Target, an ERCC4 domain-containing protein from Anaerotignum (possibly just one domain of it): MILLEDTRQQAQKHRAKHEWFAAHDVEVVRTKLVVGDYSLPTDQSVCIDTKAGLLEICGNVTQQHRRFVEELDLAKRLGIQLIILCEEDGIAALEDVKHWSNPRLWHSPKALTGEKLYKILKSIEERHGCRFLFCRKADAGQMIVKLLAAGKAMDGERHG

Starting binder, a nanobody (VHH) of 123 residues: QVQLQESGGGLVQAGGSLRLSCAASGRTDYLFVMGWFRQAPGKEREFVTAIRWLIGRTNYADSVKGRFTISRDNAKNTAYLQMNSLKPEDTAVYYCAGRNGSDLTSPSEVDYWGQGTQVTVSS

The site centres on the target's strand residues Gln81, Ile83, Arg131 and Leu133, together with a helix carrying Met143, Leu147 and Ala150. The binder's CDR1 and CDR2 form backbone hydrogen bonds to the strands and rest mostly hydrophobic side chains against the surface, while CDR3 reaches target Ala150, Gly151 and Asp43. Residues are numbered sequentially along each chain, not by an antibody scheme.

All structures and effects on binding here are a model's predictions, and none has been measured. Each mutant is made from, and compared with, the parent sequence, meaning the best design up to that point.

## Mutant 1: R52Q + E109L

R52Q + E109L seems to hurt predicted binding badly. In the parent, CDR2 Arg52 hydrogen-bonds to the backbone of target Gly79 and lies along Gln81, while CDR3 Glu109 only grazes target Gly151. Glutamine is shorter than arginine and may not reach that backbone. The model cannot place the mutant reliably, however, and either mutation could be responsible.

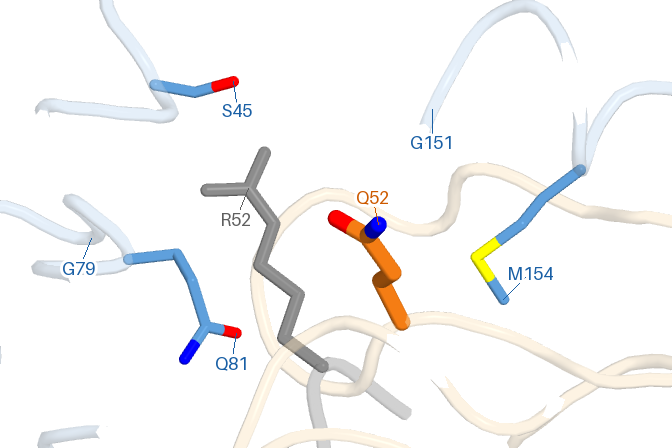
R52Q near target Ser45, Gly79 and Gln81, with the old side chain in gray, the new one in orange and the target's residues in blue. Each close-up shows one of several predicted models, with close polar atoms joined by dashes; the discussion ignores those that don't recur across predictions.

## Mutant 2: I55T

I55T is predicted to be strongly unfavorable for binding. Ile55, in CDR2, rests against target Lys76, Gly79 and Gln81. Threonine keeps the branched shape but is smaller and more polar, and with it the binding mode becomes uncertain. As this is the only mutation, the position presumably needs isoleucine's nonpolar bulk.

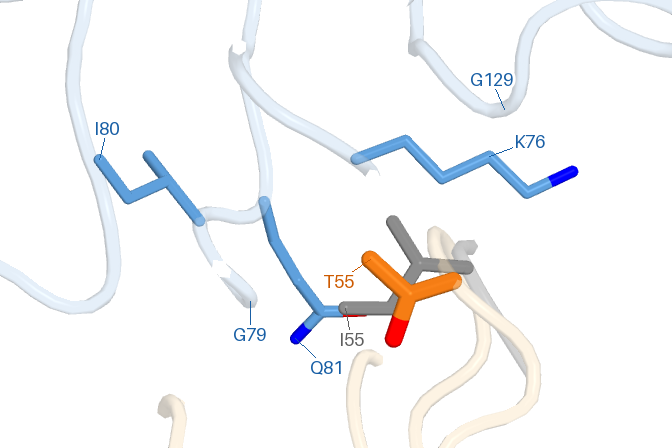
I55T, laid onto the parent's pose, beside target Lys76, Gly79, Ile80 and Gln81.

## Mutant 3: D29E + V33P + L54P

With D29E + V33P + L54P, modelled binding deteriorates sharply versus the parent sequence. CDR1 Asp29 has a backbone hydrogen bond to target Arg131 and contacts Leu133, and binder Val33 just brushes target Gln81. CDR2 Leu54 bonds to target Gln81 through its backbone and covers Gln81, Cys130 and Arg131. Proline lacks an amide hydrogen and restricts the backbone, so two of them could distort these loops, though no dependable pose emerges to confirm it.

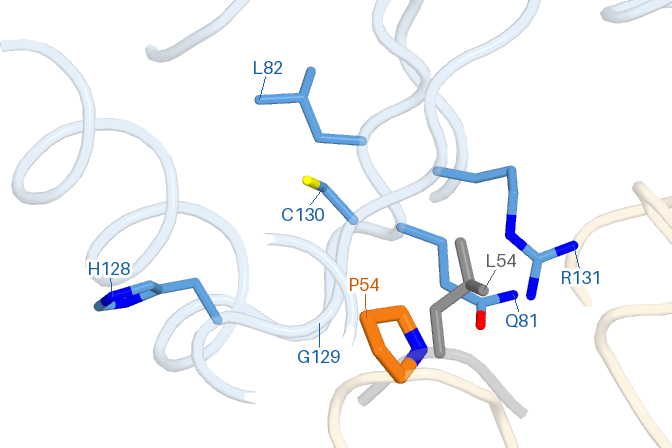
L54P, superposed on the parent's pose, with target Gln81, Cys130 and Arg131.

## Mutant 4: D29R + R52T + L54I

D29R + R52T + L54I appears, in the prediction, to impair binding to the target. All three binder positions hold the strand region, and the mutant's placement is unclear. Arg29 brings a positive charge near target Arg131, Thr52 is probably too short to reach target Gly79, and Ile54 branches closer to the backbone than leucine does. Their shares of the loss cannot be separated.

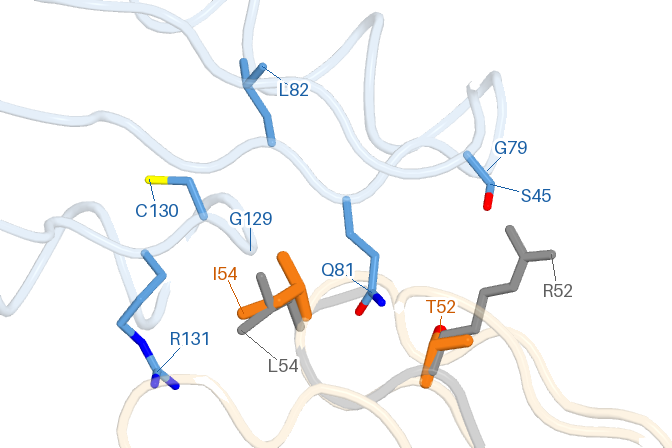
L54I and R52T, laid onto the parent's pose, near target Gly79, Gln81, Cys130 and Arg131.

## Mutant 5: D29Y + Y30H + G101Y

The prediction places D29Y + Y30H + G101Y far below the parent sequence. CDR1 Tyr30 lies on a hydrophobic patch of target Leu133, Met143 and Leu147, which the smaller, more polar histidine may cover less well. The other mutations add large rings at binder Asp29 and at CDR3 Gly101, which only skims target Val46, Gln81 and Ala150. The model settles on no arrangement, leaving the cause open.

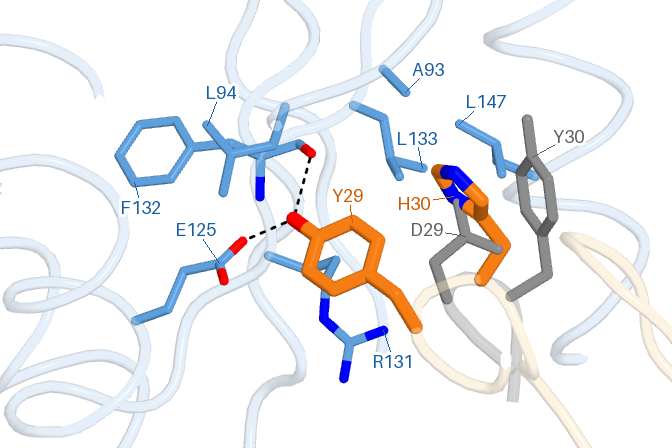
D29Y and Y30H with target Arg131, Phe132, Leu133 and Leu147.

## Mutant 6: F32A + S102M

F32A + S102M is expected to hurt binding severely. CDR1 Phe32 sets its ring against target Ile83 and Arg131 and makes a backbone hydrogen bond to Gln81, while CDR3 Ser102 hydrogen-bonds to target Asp43. The mutations remove both the ring and the hydroxyl. Either loss could explain why the binder no longer finds a well-defined position.

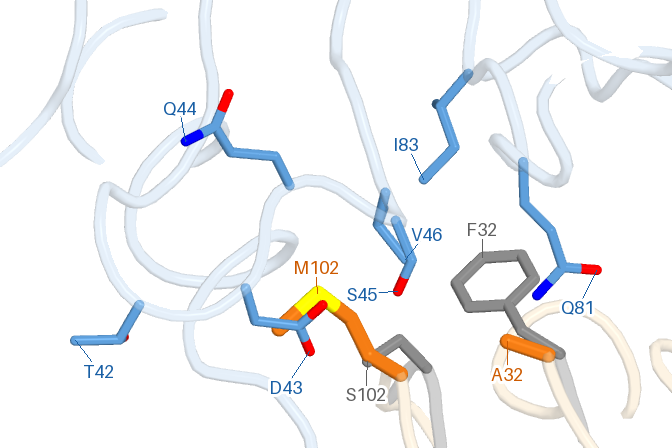
S102M and F32A, superposed on the parent's pose, near target Asp43, Gln81 and Ile83.

## Mutant 7: D29S + Y30L + R99P

D29S + Y30L + R99P is computed to be unfavorable for binding. Both CDR1 residues that contact target Leu133 become smaller. CDR3 Arg99 has only light contact with target Ala150 and Gly151, but a proline there could reshape the loop. The pose is too uncertain to tell these effects apart.

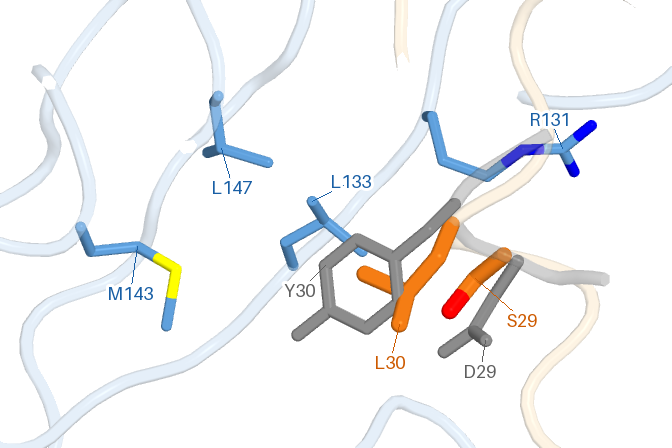
D29S and Y30L with target Arg131, Leu133, Met143 and Leu147.

## Mutant 8: Y30V + L54I + S102R

With Y30V + L54I + S102R, predicted binding falls below that of the parent sequence. Binder Val30 offers the target's hydrophobic patch much less surface than tyrosine, and Ile54 alters the shape presented to target Cys130. Binder Arg102 could in principle pair with target Asp43, but there is no trustworthy pose to show such a salt bridge.

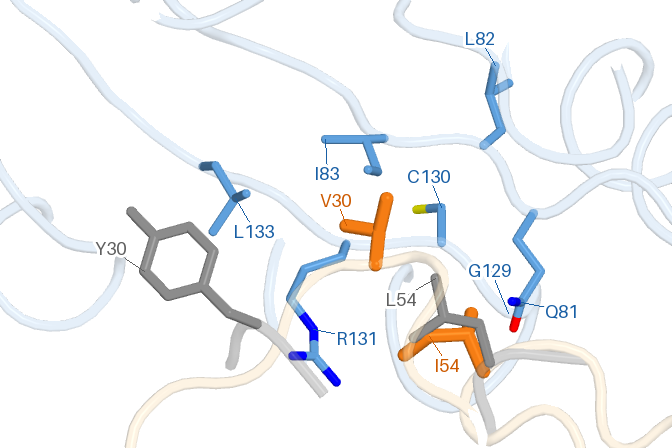
L54I and Y30V, laid onto the parent's pose, beside target Gln81, Cys130, Arg131 and Leu133.

## Mutant 9: T28D + N100V + S102K

T28D + N100V + S102K appears to impair modelled binding greatly. CDR1 Thr28 is in slight contact with target Arg131, and CDR3 Asn100 sits against target Ala150. On paper, the new Asp28 and Lys102 complement the charges of target Arg131 and Asp43, yet the model cannot dock the mutant convincingly. Matching charges are apparently not enough, and the branched Val100 may also constrain CDR3.

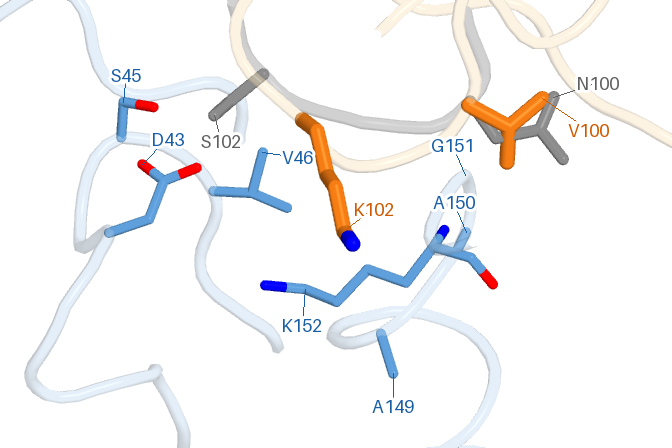
S102K and N100V, superposed on the parent's pose, near target Asp43, Ala150 and Gly151.

## Mutant 10: N100G

N100G is ranked above the parent sequence for predicted binding. Binder Asn100 rested against target Ala150, whereas Gly100 only brushes target Leu147. The gain shows up elsewhere, as binder Phe32 now contacts target Leu147. Removing the side chain probably gives the loops room to settle closer to this hydrophobic helix face. N100G joins the parent sequence.

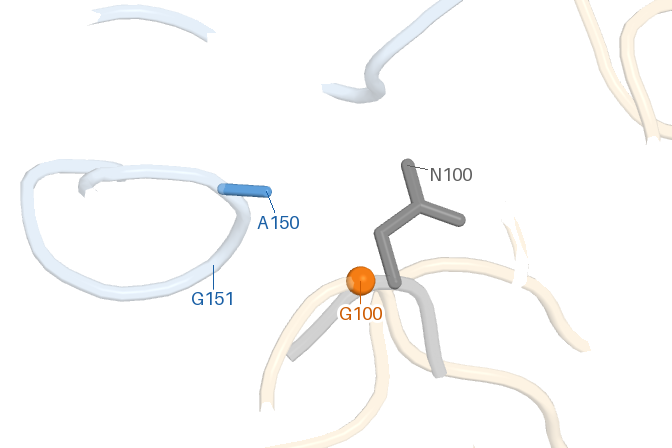
N100G beside target Ala150 and Gly151.

## Mutant 11: W53L + L54A

W53L + L54A seems very damaging to predicted binding. Both CDR2 residues make backbone hydrogen bonds to target Gln81, but only Leu54 adds substantial side-chain contact, with target Gln81, Cys130 and Arg131. That makes L54A the likelier cause, although the mutant has no clear binding mode and this pair alone cannot decide the matter.

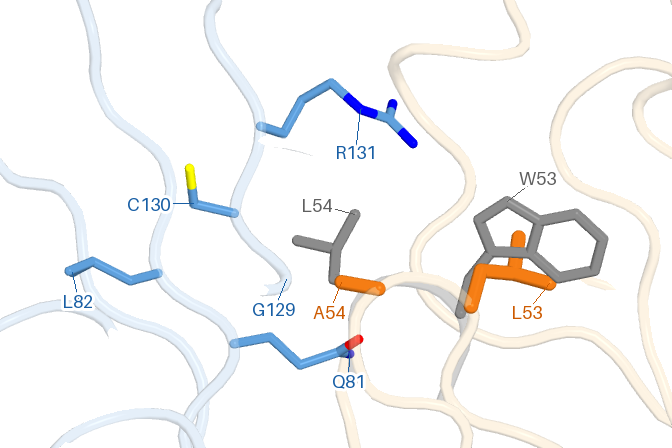
L54A and W53L, laid onto the parent's pose, with target Gln81, Cys130 and Arg131.

## Mutant 12: Y30L

Y30L is unfavorable for predicted binding. Binder Tyr30 lies firmly on target Leu133, Met143 and Leu147, while Leu30 makes only glancing contact with these and with Arg131 and Lys146. Hydrophobicity alone seems insufficient, and the patch probably needs tyrosine's reach and broad ring. This also fits the earlier mutants with histidine, leucine or valine here.

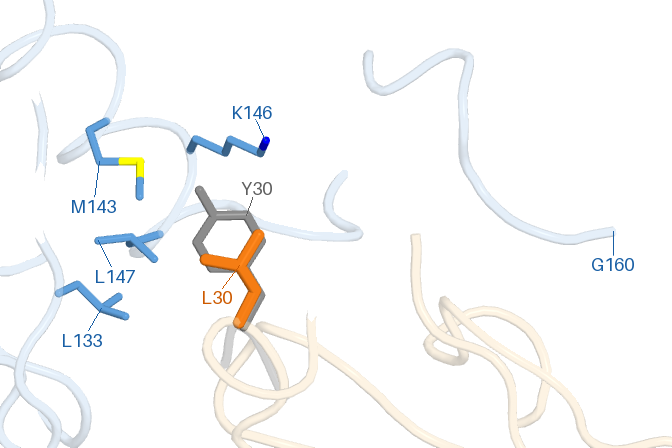
Y30L against target Leu133, Met143, Lys146 and Leu147.

## Mutant 13: L54A

With L54A, computed binding drops far below that of the parent sequence. Binder Ala54 keeps the backbone hydrogen bond to target Gln81 and still meets Cys130, but loses leucine's packing against Gln81 and Arg131. The side chain therefore seems essential even with the hydrogen bond intact. This mutation alone is enough to account for the result of W53L + L54A.

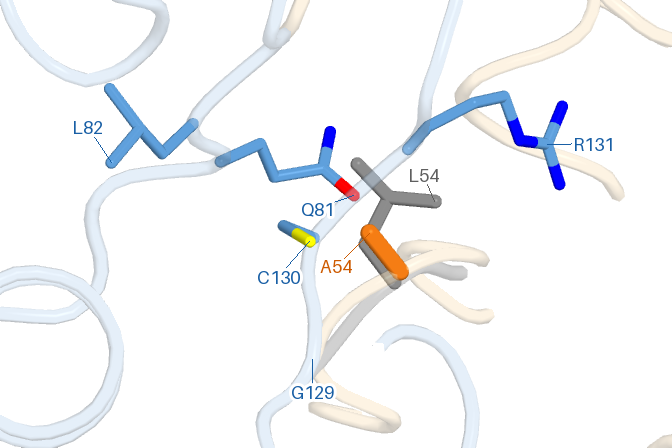
L54A with target Gln81, Cys130 and Arg131.

## Mutant 14: G101L + D103S + T105S

G101L + D103S + T105S appears, in the model, to improve binding to the target. In CDR3, Gly101 only skimmed target Val46 and Ala150, whereas Leu101 nestles against Met143, Lys146 and Leu147 on the helix. D103S removes a negative charge close to target Asp43. Binder Ser103 has no stable target contact, nor does position 105 before or after.

The pose also shifts. Binder Val33 and Ala50 now meet target Met154, and framework Phe47 meets target Asp155. Meanwhile binder Tyr30 leaves target Leu147, and binder Arg52 loses its bond to target Gly79. New hydrophobic contact and relief of repulsion are both plausible causes, but no mutation is isolated. The earlier mutant containing G101Y had a different side chain and background, so it offers no clean comparison. All three mutations are carried forward.

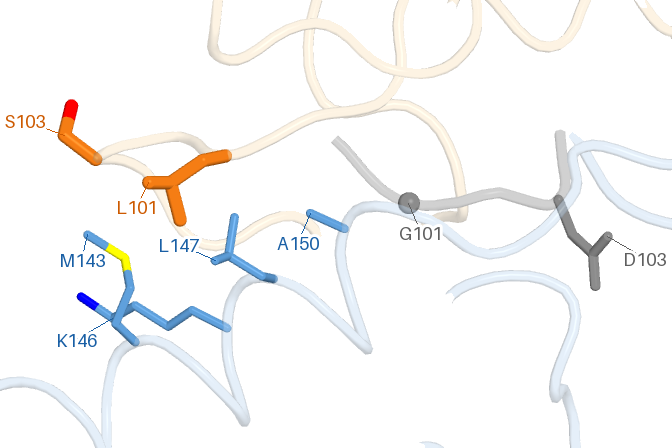
G101L and D103S near target Met143, Lys146, Leu147 and Ala150, with the old binder laid onto the new pose.

## Mutant 15: R99L + G100Q

The model places R99L + G100Q far below the parent sequence. CDR3 Arg99 now hydrogen-bonds to the backbone of target Ala149 and lies along Ala150 and Lys152, and leucine's side chain cannot form that bond. Gln100 restores bulk where glycine only grazes target Ala150, and where removing a side chain was favored. Both could contribute, as the mutant's position is unresolved.

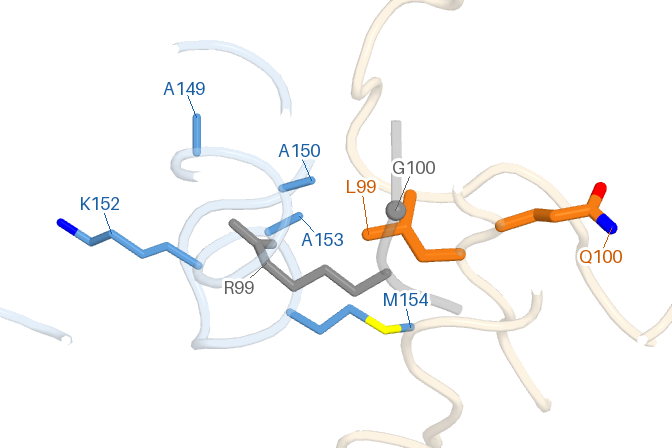
R99L and G100Q with target Ala149, Ala150 and Lys152.

## Mutant 16: W53L + L104R

W53L + L104R seems to help predicted binding. CDR2 Leu53 keeps tryptophan's backbone hydrogen bond to target Gln81, and CDR3 position 104 has no lasting target contact as either residue, so the mutated residues' own contacts do not explain the gain.

Elsewhere, binder Thr28 and Leu31 gain backbone hydrogen bonds to target Arg131. Binder Arg52 regains its bond to target Gly79 while giving up a bond to Ser45 and contact with Ala153, and binder Arg99 loses its bond to target Ala149. The loops may be seating better along the strands, though neither mutation can be credited alone. Both are kept.

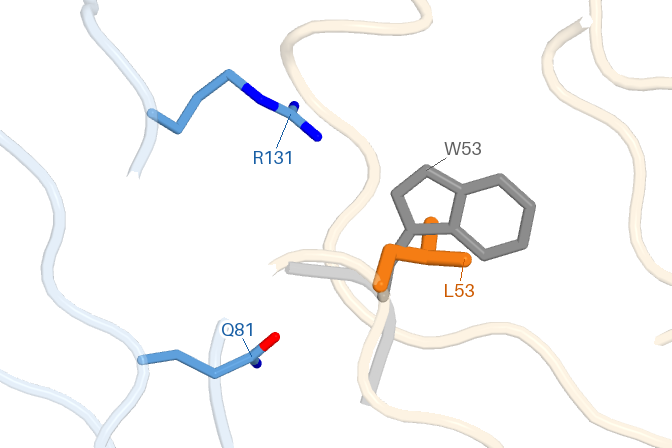
W53L beside target Gln81 and Arg131.

## What the target wants

The best design overall carries W53L + N100G + G101L + D103S + L104R + T105S. It ranks far above the start for predicted binding, with a confidently modelled interface.

Final sequence: QVQLQESGGGLVQAGGSLRLSCAASGRTDYLFVMGWFRQAPGKEREFVTAIRLLIGRTNYADSVKGRFTISRDNAKNTAYLQMNSLKPEDTAVYYCAGRGLSSRSSPSEVDYWGQGTQVTVSS

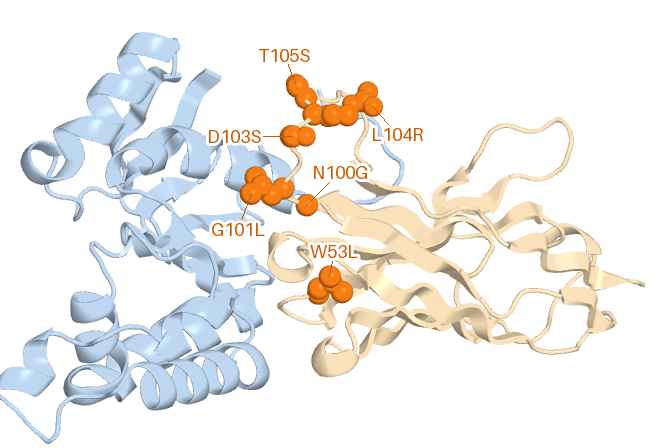
The whole final complex, with the target in pale blue, the binder in pale orange and the side chains that differ from the start as orange spheres.

The predictions favor a binder that grips the target's strands with its backbone, through positions 28, 29, 31 and 32 in CDR1 and 53 and 54 in CDR2, bonding to target Arg131 and Gln81. Around these bonds they favor large hydrophobic side chains. Single mutations support tyrosine at 30, by target Leu133, leucine at 54, over target Gln81, Cys130 and Arg131, and isoleucine at 55, by target Lys76 and Gly79. Binder Phe32 spans the strands and helix, and Arg52 reaches the backbone of target Gly79, though both were only changed in combination. Position 53 does not need tryptophan.

In CDR3 the predictions favor glycine at 100 and, with less direct evidence, arginine at 99, leucine at 101 against the helix, and a neutral residue at 103. In the final pose, target Met154 is cradled by binder Val33, Phe37, Phe47, Ala50, Ala97 and Glu109, suggesting a largely nonpolar pocket worth preserving.

The clearest thing to avoid is shrinking binder positions 30, 54 or 55. Prolines in the contacting loops, larger residues at 100 and replacements of Asp29 or Ser102 also appear only in mutants with worse predicted binding, although always alongside other mutations.